The surface in question on this alphaproteobacterial enamine/imine deaminase comprises the helix from Glu42 to Thr54, the strands bearing Ile7 and Gln15, and several nearby loops. The binder is a nanobody, numbered sequentially along its chain. All structures and binding effects here are computed and would need confirming at the bench.

Target: MSDITRIATGQRMSQAVVHGSTIYLAGQVGTPGTSVTEQTQEILDKVDSLLEQTGSDKTRILSATIWMASMDDFADMNAVWDAWVPEGHAPARATGESALATPKHLVEVIIIAAKA

Starting nanobody: QVQLVESGGGLVQAGGSLRLSCAASGSIESIAFMGWYRQAPGKQRELVAAIFRDGSTNYADSVKGRFTISRDNAKNTVYLQMNSLKPGDTAVYYCNLLDNKDDFLDTYWGQGTQVTVSS

## Trial 1: N58S+F104L

The predicted binding call for N58S+F104L is a loss. Both mutations shorten a binder side chain, in CDR2 and CDR3 respectively. Neither the start nor this variant docks convincingly, so no contacts explain the difference.

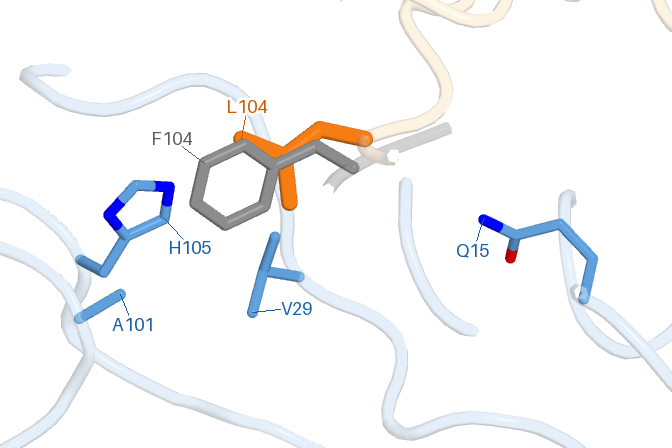
F104L near the target's Gln15, Val29, Ala101 and His105, with old side chains gray, new ones orange and target residues blue. Throughout, dashed lines are the polar contacts of just the one model drawn; the description keeps to bonds found in a majority of the models.

## Trial 2: F52Y+D103Y

Built from the start, F52Y+D103Y is modelled as the weaker binder. It adds a hydroxyl in CDR2 and trades a CDR3 charge for a ring, but its placement remains uncertain.

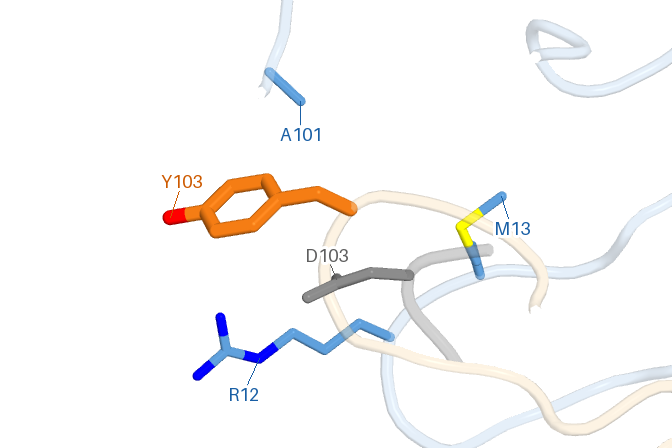
D103Y beside the target's Arg12, Met13 and Ala101.

## Trial 3: M34S

My read on M34S is a probable loss in predicted affinity. A small polar residue replaces methionine in CDR1, again without a dependable pose to interpret.

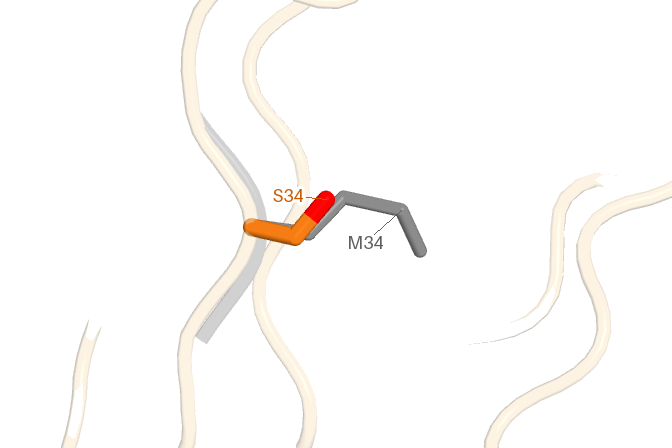
M34S, with the old binder laid onto the new pose and no target residue close enough to draw.

## Trial 4: F104Y+L105V

The computed call for F104Y+L105V is a loss. These CDR3 neighbours become more polar and shorter, respectively, and the docking stays unresolved.

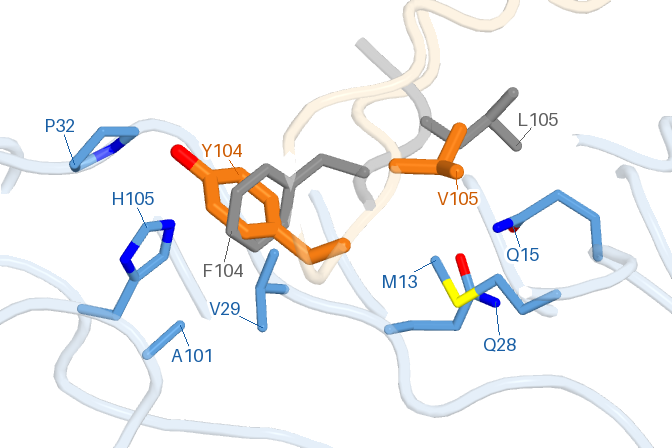
F104Y+L105V among target residues including Met13, Gln15, Gln28 and Val29.

## Trial 5: L105M

The L105M variant is predicted to bind more weakly. Methionine keeps this CDR3 position hydrophobic but more flexible, and no reliable complex shows why that hurts. The start remains the running best.

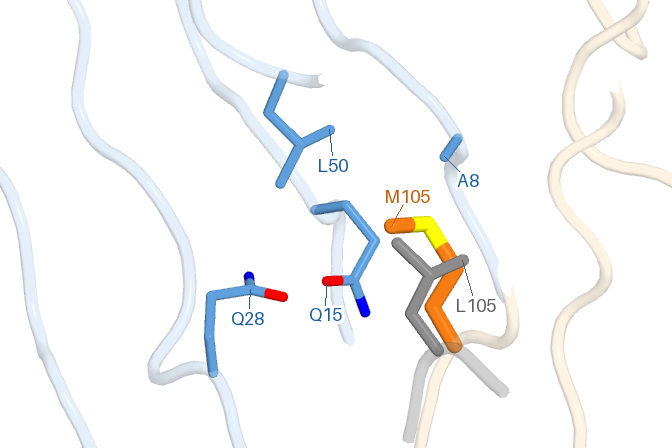
L105M near the target's Ala8, Gln15, Gln28 and Leu50.

## Trial 6: F52H+T107L

I read F52H+T107L as a large gain in predicted affinity, and it becomes the running best. A credible pose now appears. In CDR3, Leu107 lies against the target's Asp45, Lys46 and Ser49, while His52 in CDR2 just grazes the target's Ile7 and Ala8. Leucine may cover the aliphatic parts of the helix side chains better than threonine can, but the mutations arrive together and neither can claim the credit.

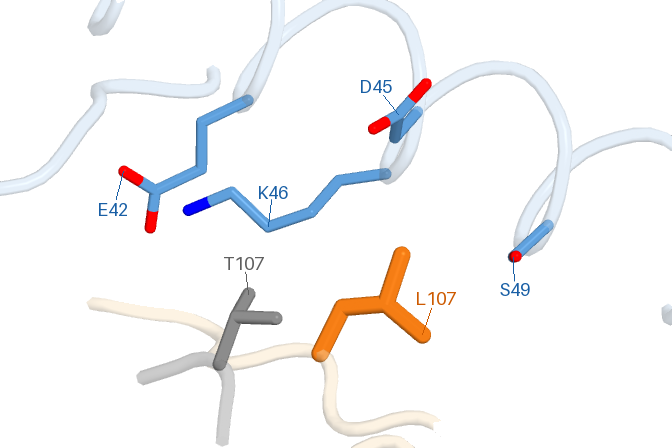
T107L against the target's Glu42, Asp45, Lys46 and Ser49.

## Trial 7: H52E+D106P

For H52E+D106P, the predicted call is a large loss. The binder's His52 had light contact with the target's Ile7 and Ala8, its Asp106 had no consistent partner, and now the pose is no longer trustworthy. Glutamate may sit poorly beside those nonpolar residues, or proline may distort CDR3.

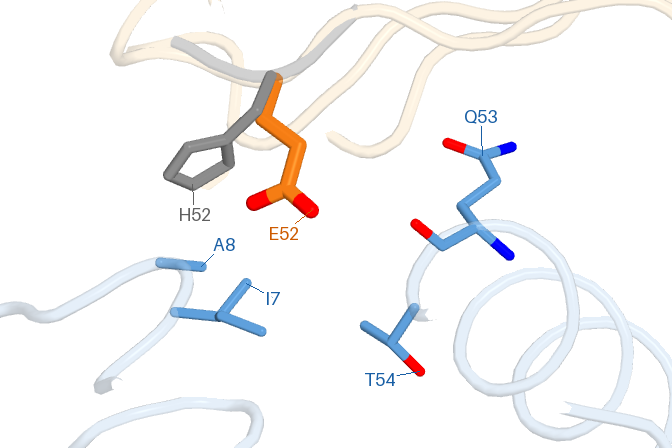
H52E near the target's Ile7, Ala8, Gln53 and Thr54, with the variant laid onto the earlier pose.

## Trial 8: D103N

The D103N variant is modelled as neither stronger nor weaker, and is not kept. In CDR3, Asp103 rests against the target's Arg12 and forms a salt bridge with it. Asparagine offers a hydrogen bond instead, while the binder's His52 settles against the target's Ile7. The charge here appears dispensable.

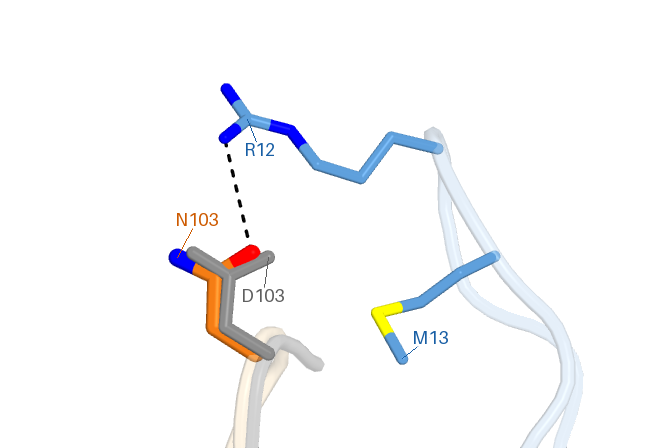
D103N beside the target's Arg12 and Met13.

## Trial 9: N58D

My read on N58D is a large drop in predicted affinity. The binder's Asn58 hydrogen-bonds to the backbone of the target's Glu52, and with aspartate no convincing pose survives. Aspartate lacks the amide donor and brings negative charge toward an acidic residue near the helix end, either of which could explain the result.

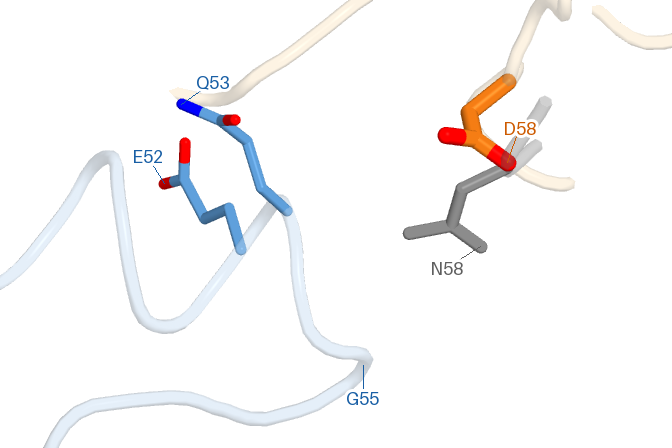
N58D near the target's Glu52, Gln53 and Gly55.

## Trial 10: L98I+L107I

The computed call for L98I+L107I is a large loss. Both CDR3 leucines lie on the target helix, Leu98 against Ser49 and Leu50, and Leu107 against Asp45, Lys46 and Ser49. With isoleucines, the docking becomes uncertain. Hydrophobicity is scarcely changed, so I suspect that branching nearer the backbone fits badly at one or both sites.

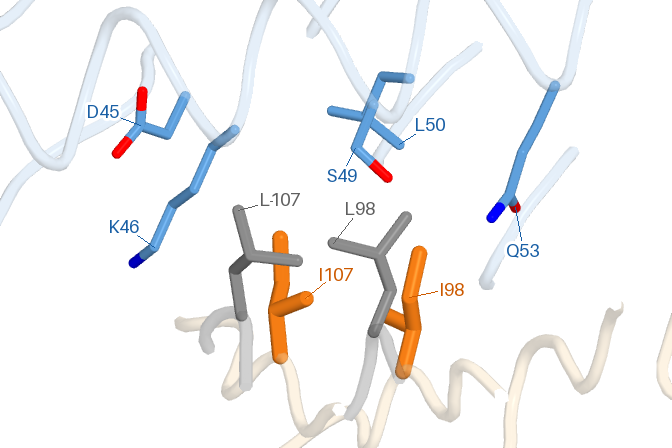
L98I+L107I along the target's Asp45, Lys46, Ser49, Leu50 and Gln53.

## Trial 11: R53S

The R53S variant is predicted to be the stronger binder and becomes the running best. In CDR2, Arg53 had no lasting partner, whereas serine hydrogen-bonds to the backbone of the target's Ala8, as the binder's Asn100 ceases to.

The binder's Phe33 exchanges the target's Gln53 for Leu50, its Leu47 and His52 gain contact with the target's Gln53 and Ile7 respectively, and its Leu98 leaves the target's Ser49. A short polar side chain probably lets CDR2 seat better.

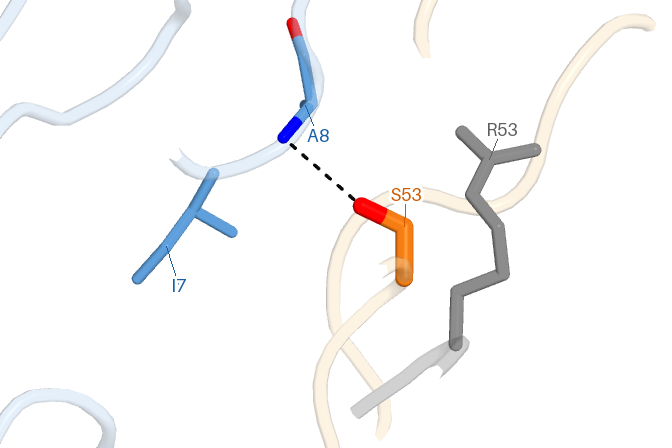
R53S beside the target's Ile7 and Ala8.

## Trial 12: G35K

I read G35K as a large loss in predicted affinity. Gly35 in CDR1 only brushes the target's Gln53. Lysine leans on that residue, hydrogen-bonds to the target's Ser49 and forms a salt bridge with its Glu52.

But the pose shifts. Although the binder's Phe33, Asn100 and Asp102 pick up contacts, its Tyr37, Leu47 and Ala50 all lose hold of the target's Gln53. Glycine seems to leave room that matters more than lysine's new bonds.

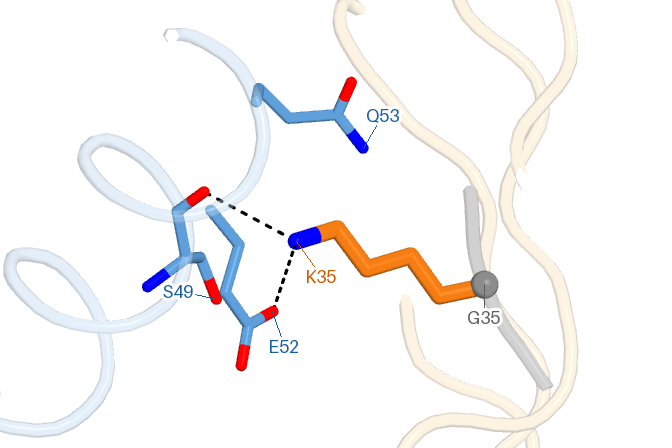
G35K near the target's Ser49, Glu52 and Gln53, with the old binder laid onto the new pose.

## Trial 13: F104Y

The predicted call for F104Y is a loss. The binder's Phe104 rests on the target's Val29, whereas tyrosine only skims Val29 and Gln15. The binder's Phe33 and Asn100 regain earlier contacts, but its Leu98 leaves the target's Lys46, and its Asp103 loses the target's Met13 and a backbone hydrogen bond to Gln15. The added hydroxyl may unseat this stretch of CDR3.

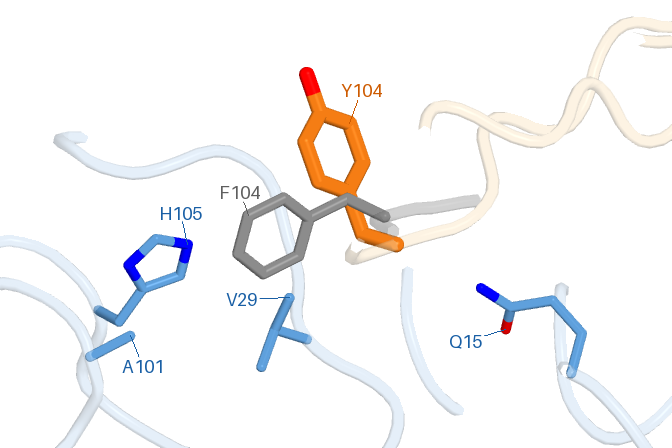
F104Y among the target's Gln15, Val29, Ala101 and His105.

## Trial 14: D54S+L98D

The D54S+L98D variant is modelled as much the weaker binder, with no dependable pose. Asp54 in CDR2 had only grazed the target's Thr5, Arg6 and Ile7, while the binder's Leu98 covered the target's Lys46 and Leu50. Putting a charge against Leu50 is the likelier culprit, though the pair cannot be separated.

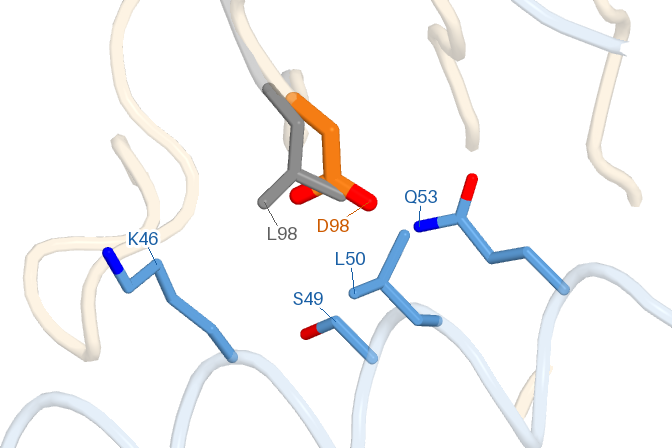
L98D near the target's Lys46, Ser49, Leu50 and Gln53, with the variant laid onto the earlier pose.

## Trial 15: A32M+H52Y

My read on A32M+H52Y is a steep fall in predicted affinity. Ala32 in CDR1 lightly touches the target's Ile7 and Ala8. The binder's His52 sits against the target's Ile7 and Gln53, hydrogen-bonding to the latter's backbone. Both replacements are bulkier and the docking turns unreliable, perhaps through crowding or the loss of that bond.

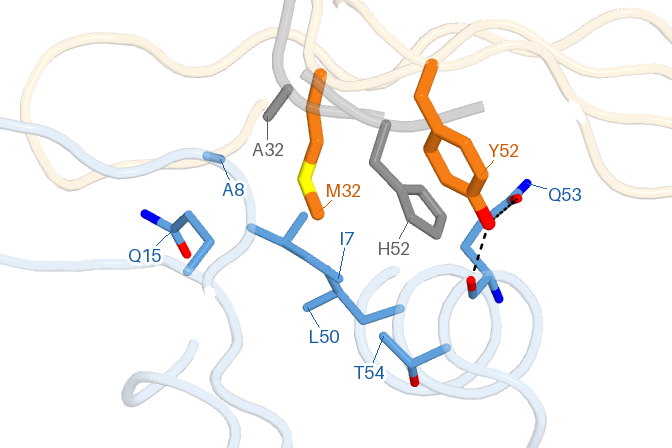
A32M+H52Y among target residues including Ile7, Ala8, Leu50 and Gln53.

## Trial 16: M34S

The computed call for M34S is a gain, and it is kept. The binder's Met34 made only glancing contact with the target's Gln53. Ser34 hydrogen-bonds to it through its own backbone, and the binder's Phe33 gains contact with the target's Gln15. Since the bond comes from the main chain, serine probably helps by letting CDR1 adjust. The same mutation lost in trial 3, so its benefit seems to depend on the changes made since.

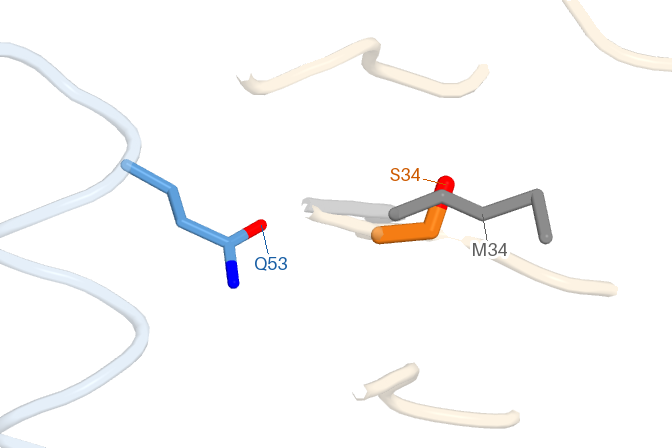
M34S beside the target's Gln53.

## What the target wants

The overall best carries M34S+F52H+R53S+T107L. It has a confidently modelled interface and is predicted to bind far better than the start.

Final nanobody: QVQLVESGGGLVQAGGSLRLSCAASGSIESIAFSGWYRQAPGKQRELVAAIHSDGSTNYADSVKGRFTISRDNAKNTVYLQMNSLKPGDTAVYYCNLLDNKDDFLDLYWGQGTQVTVSS

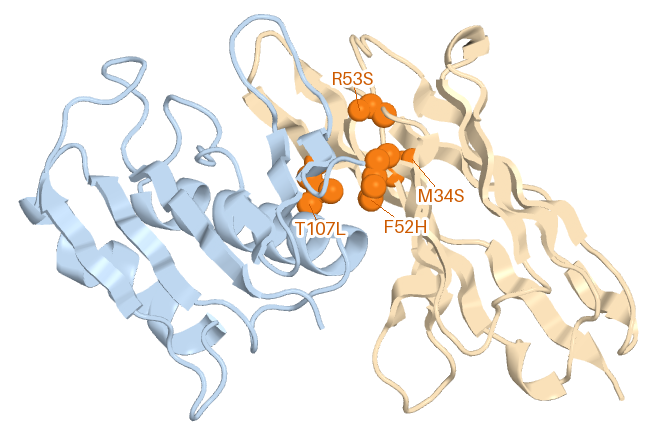
The whole final complex, with the target pale blue, the binder pale orange and side chains that differ from the start as orange spheres.

The predictions favor surrounding the target's Gln53 with hydrogen-bonding partners, here the binder's Ser34, Tyr37, His52, Asn58 and Asn96, with Gly35 leaving space. They also favor hydrophobic cover for the helix around the target's Lys46 and Leu50, supplied by binder leucines 98, 105 and 107. The binder's Phe33 bridges the target's Ile7 and Leu50, and its Phe104 meets the target's Val29, Ala101 and His105. A small polar residue at binder position 53 suits the target's Ala8 backbone, while the binder's Asn100 and Asp103 backbone engage the target's Gln15.

The models argue against lysine at binder position 35, aspartate at 58 and tyrosine at 104. Less certainly, because these came in pairs, they disfavor reshaping leucines 98 and 107, adding charge at 52 or 98, and enlarging 32 or 52. The binder's Asp106 remains close to the like-charged Glu42 of the target, a possible liability that no trial isolates.